# Mutations in a minibinder against a *Clostridium* DUF1934 protein

The target was a DUF1934 domain-containing protein from *Clostridium*.

Target sequence: MRVFQLKKDNEYYVDQDIFNMKIERVNKINCITIDNPVQNNCLCVLNHLVCKSEENKNTAHLIITDDDKQLKDTVTFGGLAIGYKYDKGEPLDNLEIDIVNIDINREIDMLEKYSLIILPGGNIQIKLEEPQEKMSLRISVGKENI

Starting binder sequence: MEEIIRQIREEIEKVENPSVKSALRQALIIAVALRDREALEDILEKHRNGEIYQKEDGTIKLTLKMSGGRTLEYAN

In silico complex, binder last:
């Protein structure tokens, strides 16, 4: 698995680009993917994943996966490819690293206790227990060339 | 710093377990990219002390001390 956890003693002070993403879809989604493509020549330090649900309470599972499934409508930021999908409960060789409860209109940082270092070919997923049409996601990422 | 990196590369080449070898290579990439000498020294020390290994359940034990008192862990 091409991901490491870096425990936060203090906030990690690599120069960060902040990516803000608001999901508004006609069709519901239940998974947000964050991928460092295998061909990249950088590692990405993911310092914050701040999410907010605008419509309902939810539970998010933070997952590390080997899944290389190509996704539609990806956006590239900080070397990361970010996308969304609707997955019906597929059993995969997955590592769940955290579970976070999301309240209505309250920001919650999924990476409160640690940063994630994602090497090329590394992939993480935010799986929602309830499908959603609207949510906000703010990603703070640092990039280091290899 | 180059001598430590060279020694780590030599030690990694000797590793027979593919999963441990891969984890060590990834840890080296991180320590080099972040220019973290403390991490480099800890990779070498812990590897030589047998503290980086594959557990019975197949997961990898790799925990490193980083500069600034931080801890890096391989995500299994």
């Amino acid at each position: 698995m091409r991901v490491f956890q870096l425990k936060k003693d203090n906030e990690y002070y690599v120069d960060q680009d902040i990516f803000n993403m608001k999901i508004e879809r006609v069709n519901k989604i239940n998974c947000i993917t964050i991928d460092n493509p295998v061909q990249n020549n950088c590692l990405c330090v993911l310092n914050h994943l701040v999410c907010k649900s605008e419509e309902n309470k939810n539970t998010a599972h933070l997952i590390i996966t080997d899944d290389d499934k190509q996704l539609k409508d990806t956006v590239t930021f900080g070397g990361l490819a970010i996308g969304y999908k609707y997955d019906k409960g597929e059993p995969l060789d997955n590592l769940e690293i955290d579970i976070v409860n999301i309240d209505i209109n309250r920001e919650i940082d999924m990476l409160e206790k640690y940063s994630l270092i994602i090497l090329p070919g590394g992939n993480i997923q935010i799986k929602l227990e309830e499908p959603q049409e609207k949510m906000s996601l703010r990603i703070s990422v640092g990039k280091e060339n290899i | 710093m180059e001598e430590i990196i060279r020694q780590i590369r030599e030690e990694i080449e000797k590793v027979e377990n593919p999963s441990v070898k891969s984890a060590l290579r990834q840890a080296l990439i991180i320590a080099v990219a972040l220019r973290d000498r403390e991490a480099l020294e800890d990779i070498l020390e812990k590897h030589r002390n047998g503290e980086i290994y594959q557990k019975e359940d197949g997961t990898i034990k790799l925990t490193l001390k980083m500069s600034g008192g931080r801890t890096l862990e391989y995500a299994n």

All structures and binding effects described here were predicted by computation, and none was measured experimentally.

## Ile30→Tyr and Glu73→Asp

In the starting binder, which served as the first reference, Ile30 of helix 2 lay against target Phe4, Leu43, Ile117 and Leu119, while Glu73 of strand 3 formed a backbone hydrogen bond with target Gln5. Together, Ile30→Tyr and Glu73→Asp were predicted to reduce affinity sharply. The variant could not be placed reliably on the target. Tyrosine may have been too large and polar for this hydrophobic site, although aspartate, which favors strands poorly, could also have contributed.

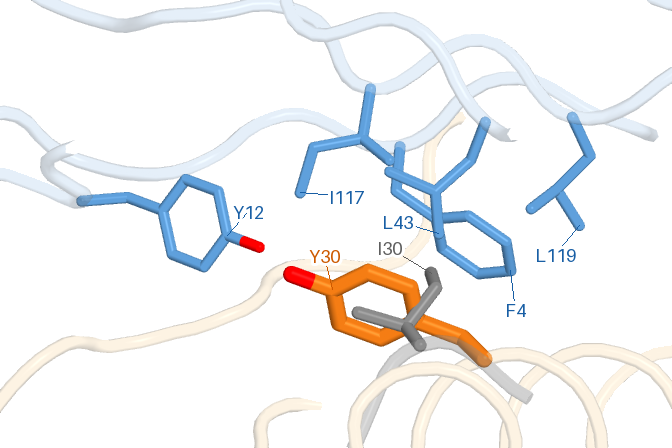
Ile30→Tyr among target Phe4, Leu43, Ile117 and Leu119, with the old side chain in gray, the new one in orange and target residues in blue. The close-ups each come from a single predicted structure, whose polar contacts are dashed; the discussion ignores those that don't recur across predictions.

## Ser22→Asp and Arg70→Lys

Binder Ser22, in helix 2, had no stable contact, and Arg70, in strand 3, rested on target Tyr12. Owing to Ser22→Asp and Arg70→Lys, the modelled complex strengthened, and this variant became the reference. Lys70 reached target Leu6 as well as Tyr12, while Asp22 grazed target Arg2. Either the added packing or the complementary charge could explain the gain.

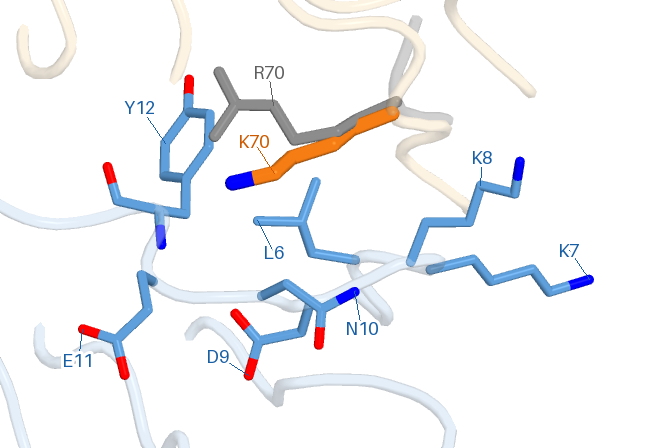
Arg70→Lys beside the target segment from Leu6 to Tyr12.

## Tyr74→Leu and Asn76→Asp

Tyr74 of binder strand 3 lay on target Phe4, and the terminal Asn76 only brushed target Met1 and Leu95. The binder bearing Tyr74→Leu and Asn76→Asp was predicted to engage the target far less tightly than the reference. Leu74 touched Met1 and Phe4, and Asp76 remained peripheral. Binder Met66 gained target Leu6, but Ala27, Ile29 and Ala75 lost packing against target Phe4, Leu119 and Val3, respectively. Removing the aromatic ring may have unsettled both helix and strand.

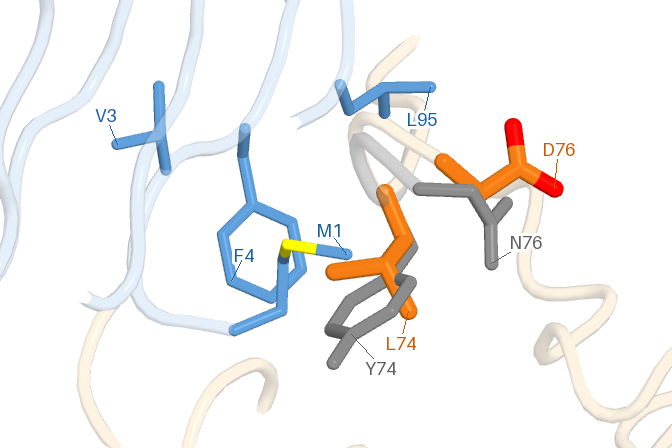
Tyr74→Leu and Asn76→Asp near target Met1, Val3, Phe4 and Leu95.

## Gln26→Arg and Ala27→Leu

In binder helix 2, Gln26 contacted target Arg2, Phe4 and Leu119, and Ala27 touched Phe4. Introduced together, Gln26→Arg and Ala27→Leu gave a severely compromised predicted affinity. Arg26 hydrogen-bonded to the backbone of target Met1 but brought a positive charge close to Arg2, and Leu27 found no stable partner. Binder Leu72 also left Phe4, and Ala75 lost its backbone bond to target Val3. Charge repulsion and crowding were both plausible causes.

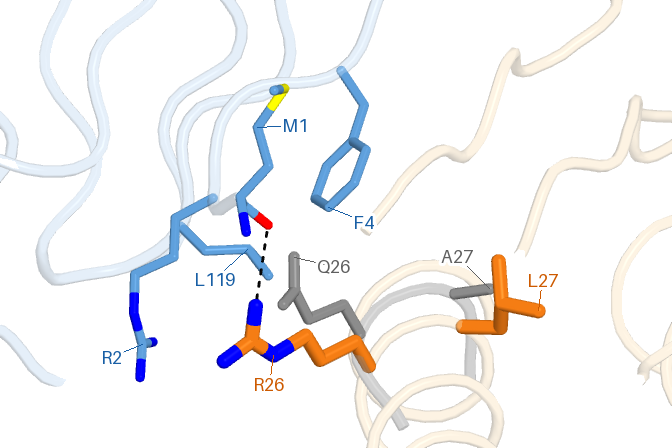
Gln26→Arg and Ala27→Leu near target Met1, Arg2, Phe4 and Leu119.

## Gln26→Arg and Ala27→Tyr

The same binder positions, both bordering target Phe4, next received arginine and tyrosine. Relative to the reference, Gln26→Arg with Ala27→Tyr was predicted to lower affinity greatly. Both new residues contacted Phe4, but Arg26 again sat near target Arg2, and binder Ile29 again lost target Leu119. The shared arginine was a likely liability, although both variants also enlarged position 27.

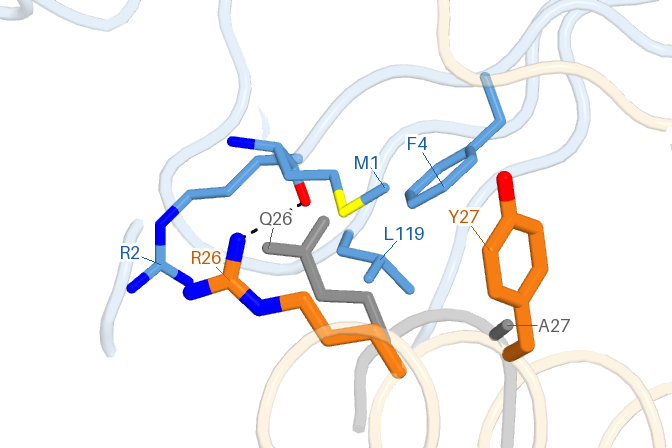
Gln26→Arg and Ala27→Tyr beside target Met1, Arg2, Phe4 and Leu119.

## Leu72→Gln and Glu73→Asp

On binder strand 3, Leu72 covered target Phe4 and Leu6, while Glu73 paired with the target backbone at Gln5 and formed a salt bridge with Lys7. With Leu72→Gln and Glu73→Asp, the computed complex weakened drastically. No dependable binding arrangement emerged. Glutamine would have put a polar amide on a hydrophobic surface, and the shorter aspartate may have impaired strand pairing or the salt bridge.

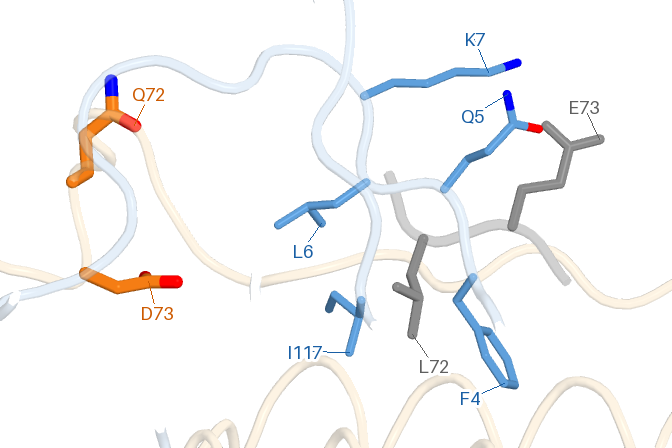
Leu72→Gln and Glu73→Asp, overlaid on the reference pose, beside target Phe4, Gln5, Leu6 and Lys7.

## Leu72→Trp and Glu73→Gly

Binder Leu72 and Glu73, which lay along the target strand from Phe4 to Lys7, were next replaced by tryptophan and glycine. This binder was expected to hold the target much less tightly than the reference. Its position on the target was uncertain. The indole may not have fitted the space occupied by leucine, while glycine removed the charge and probably loosened the strand.

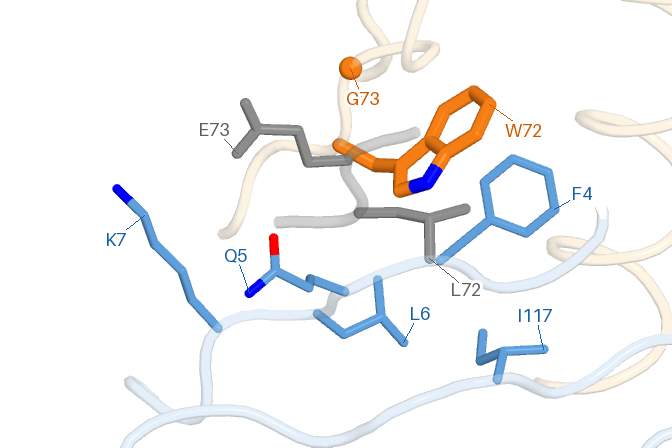
Leu72→Trp and Glu73→Gly alongside target Phe4 to Lys7 and Ile117.

## Ala27→Asn and Lys70→Met

Binder Ala27 touched target Phe4, and Lys70 lay across target Leu6 and Tyr12. Ala27→Asn with Lys70→Met gave a greatly diminished predicted affinity. Met70 kept both contacts, but Asn27 scarcely reached Phe4. Binder Gln26 and Ile29 lost target Arg2 and Leu119, respectively, and the backbone bond from Ala75 to target Val3 disappeared. This suggested that a larger, polar residue at 27 displaced the helix, though the lost charge at 70 may also have mattered.

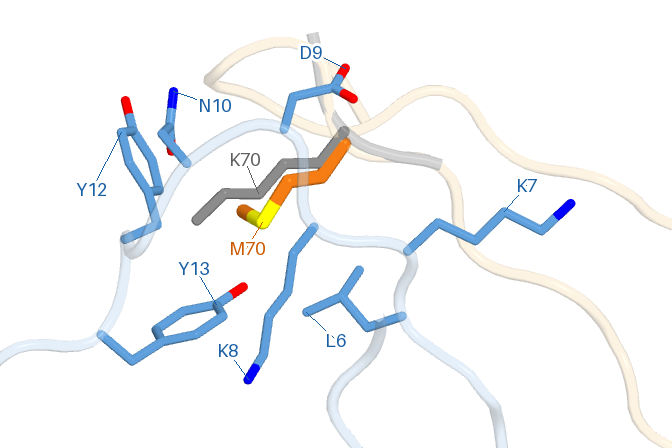
Lys70→Met near target Leu6, Asp9 and Tyr12.

## Lys70→Arg and Thr71→Ile

Next to binder Lys70, with its contacts to target Leu6 and Tyr12, Thr71 made a backbone hydrogen bond to target Lys7. Lys70→Arg and Thr71→Ile were predicted to leave affinity about the same, and the reference was retained. Arg70 only skimmed target Leu6, Lys7 and Asp9, whereas Ile71 kept the backbone bond and added side-chain contact with Lys7. Isoleucine, β-branched like threonine, suits a strand, and its packing may have offset that lost at 70.

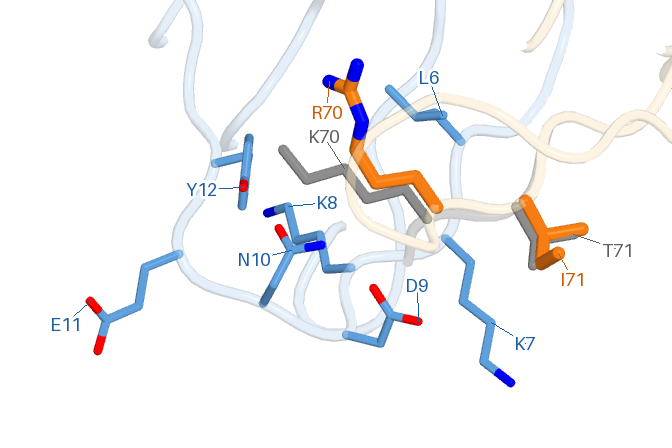
Lys70→Arg and Thr71→Ile along target Leu6 to Tyr12.

## Ile30→Leu and Asp36→Asn

Binder Ile30 occupied the hydrophobic site around target Phe4, whereas Asp36 lay in a loop without a lasting target contact. Owing to Ile30→Leu and Asp36→Asn, the predicted complex weakened substantially. Leu30 retained target Phe4 and Ile117 but lost Leu43 and Leu119, and Asn36 remained unengaged. A new salt bridge joined binder Lys70 to target Asp9, but binder Leu34 and Ala75 left target Glu144 and Val3, respectively. The site appeared to require the shape of isoleucine as well as its hydrophobicity.

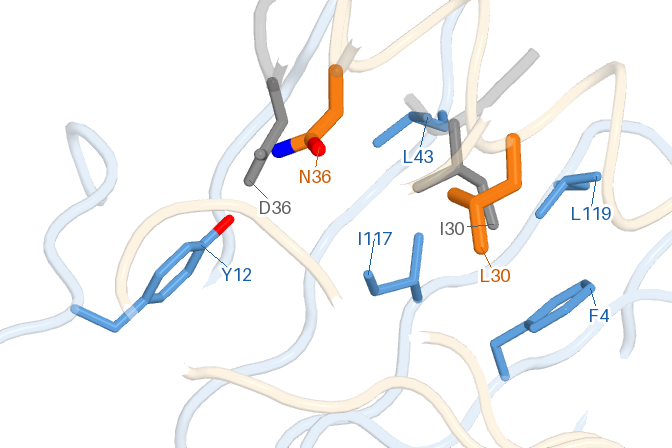
Ile30→Leu and Asp36→Asn, with target Phe4, Leu43, Ile117 and Leu119.

## Ile29→Phe and Ala33→Pro

Along binder helix 2, Ile29 contacted target Leu119 and Ile146, and Ala33 met target Leu43. The binder bearing Ile29→Phe and Ala33→Pro was predicted to bind far more weakly than the reference. The modelling did not settle on a credible complex. Proline, lacking a backbone amide hydrogen, probably distorted the helix, and phenylalanine may have added too much bulk.

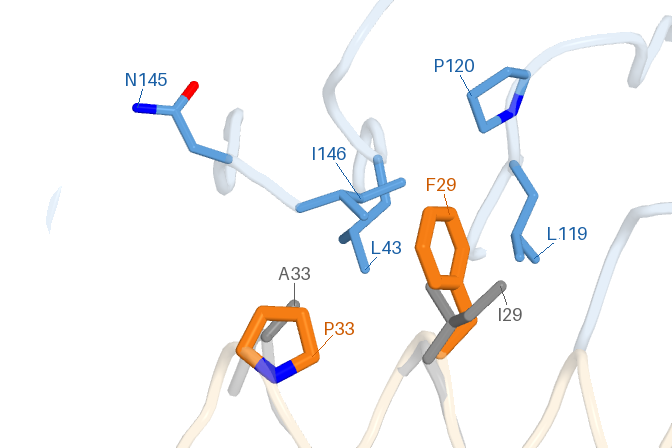
Ile29→Phe and Ala33→Pro, overlaid on the reference pose, near target Leu43, Leu119 and Ile146.

## Arg25→Glu and Ile29→Thr

Arg25 of binder helix 2 had no persistent partner, while Ile29, a turn away, lay on target Leu119 and Ile146. Introducing Arg25→Glu and Ile29→Thr improved the predicted affinity, and this variant became the reference. The smaller Thr29 kept both contacts, and Glu25 made none. Binder Asp22 now formed a salt bridge with target Arg2, although Lys70 lost target Tyr12. Reversing the charge at 25 may have favored the approach of Arg2, but the two mutations were not tested separately.

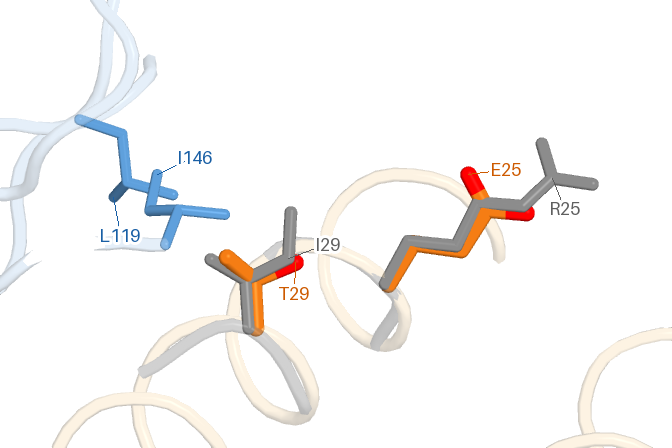
Ile29→Thr and Arg25→Glu, with target Leu119 and Ile146.

## Leu72→Ile and Ala75→Leu

Binder Leu72 lay over target Phe4 and Leu6, and Ala75, just beyond strand 3, touched target Val3 and bonded to its backbone. Leu72→Ile with Ala75→Leu was predicted to enhance affinity, and the variant became the new reference. Ile72 preserved the contacts of leucine. Leu75 kept those of alanine and extended to target Phe4, Gln5, Ile64 and Ile97, while binder Gln26 gained a hydrogen bond to the target Met1 backbone. Burial of more hydrophobic surface at 75 was the likeliest explanation, possibly aided by the strand preference of isoleucine.

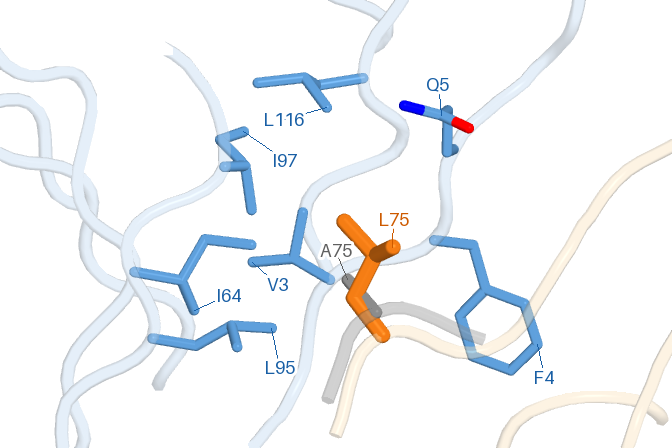
Ala75→Leu among target Val3, Phe4, Gln5, Ile64 and Ile97.

## Gln26→Tyr and Thr71→Met

Binder Gln26 now bonded to target Met1 and contacted Arg2, Phe4 and Leu119, while Thr71 paired with target Lys7. With Gln26→Tyr and Thr71→Met, the modelled complex became much weaker. Met71 preserved the backbone pairing. Tyr26 kept Phe4 and Leu119 but lost Met1 and Arg2, and the salt bridge from binder Asp22 to Arg2 broke. The ring seemed unable to replace the polar role of glutamine.

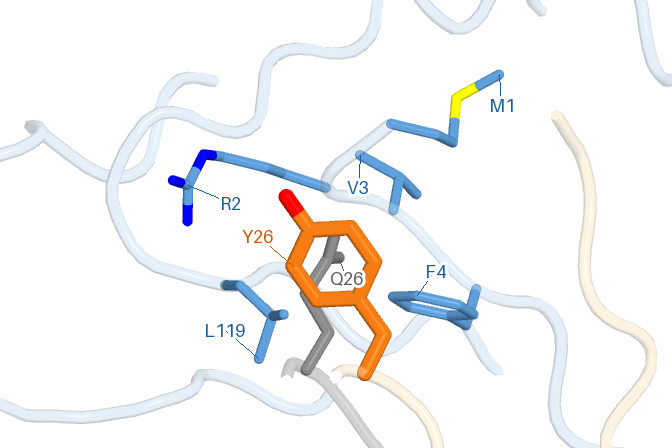
Gln26→Tyr near target Met1, Arg2, Phe4 and Leu119.

## Thr71→Trp and Asn76→Val

Binder Thr71 was hydrogen-bonded to the backbone of target Lys7, and Asn76 made only marginal contact with target Met1 and Leu95. The binder carrying Thr71→Trp and Asn76→Val was expected to engage the target far less tightly than the reference. Trp71 kept the bond and leaned on Lys7, Val76 stayed marginal, and binder Gln26 lost its bond to Met1. These modest changes did not explain so large a decline.

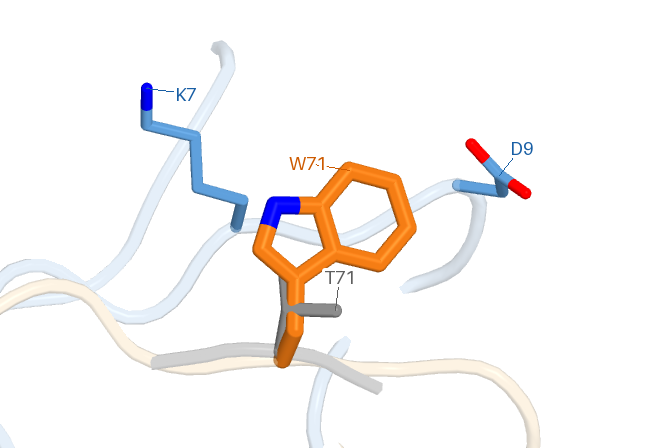
Thr71→Trp beside target Lys7 and Asp9.

## Ala33→Glu and Tyr74→Asp

Binder Ala33 sat against target Leu43 and Ile146, while Tyr74 lay on target Phe4 and hydrogen-bonded to the Met1 backbone. Ala33→Glu and Tyr74→Asp gave a severely reduced computed affinity. No trustworthy bound structure was obtained. Each mutation placed a carboxylate at a hydrophobic contact, where shedding water would probably have been costly.

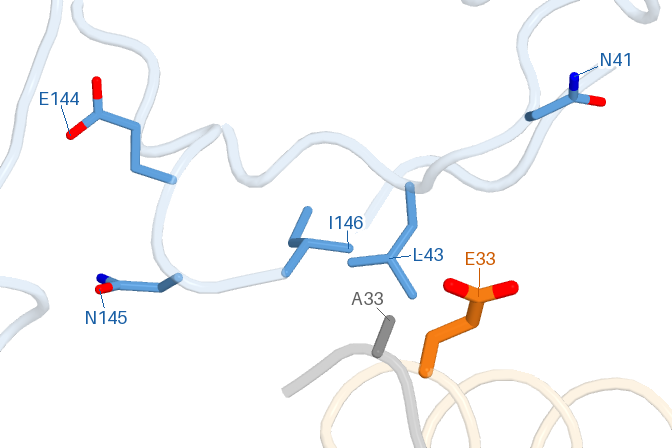
Ala33→Glu near target Leu43, Glu144 and Ile146.

## The final design and the preferences of the target

The best design carried Ser22→Asp, Arg25→Glu, Ile29→Thr, Arg70→Lys, Leu72→Ile and Ala75→Leu. Its interface was modelled with confidence, and its predicted binding was far better than that of the starting binder.

Final binder sequence: MEEIIRQIREEIEKVENPSVKDALEQALTIAVALRDREALEDILEKHRNGEIYQKEDGTIKLTLKMSGGKTIEYLN

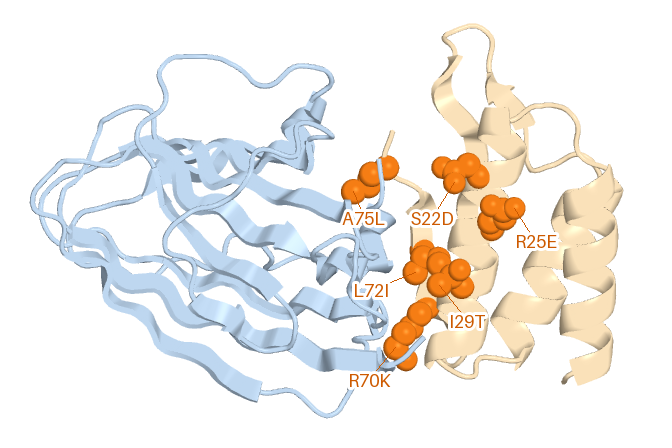
The final complex, with the target in pale blue, the binder in pale orange and side chains differing from the start as orange spheres.

Because mutations came in pairs, preferences at individual positions remained inferences. The predictions favored backbone pairing of binder residues 71, 73 and 75 with target Lys7, Gln5 and Val3, together with close hydrophobic packing around target Phe4. That packing was best served by isoleucine at binder position 30, isoleucine or leucine at 72, tyrosine at 74 and leucine at 75, with small alanines at 27 and 33 and a compact threonine at 29. Near target Arg2, the favored binder residues were glutamine at 26 and acids at 22 and 25. Along the strand, the better designs kept lysine or arginine at 70, a β-branched residue at 71 and glutamate at 73.

The predictions argued against a positive charge beside target Arg2, added bulk at binder positions 27, 30 and 72, proline in helix 2, aspartate or glycine at 73, and polar or charged groups within the hydrophobic core of the interface.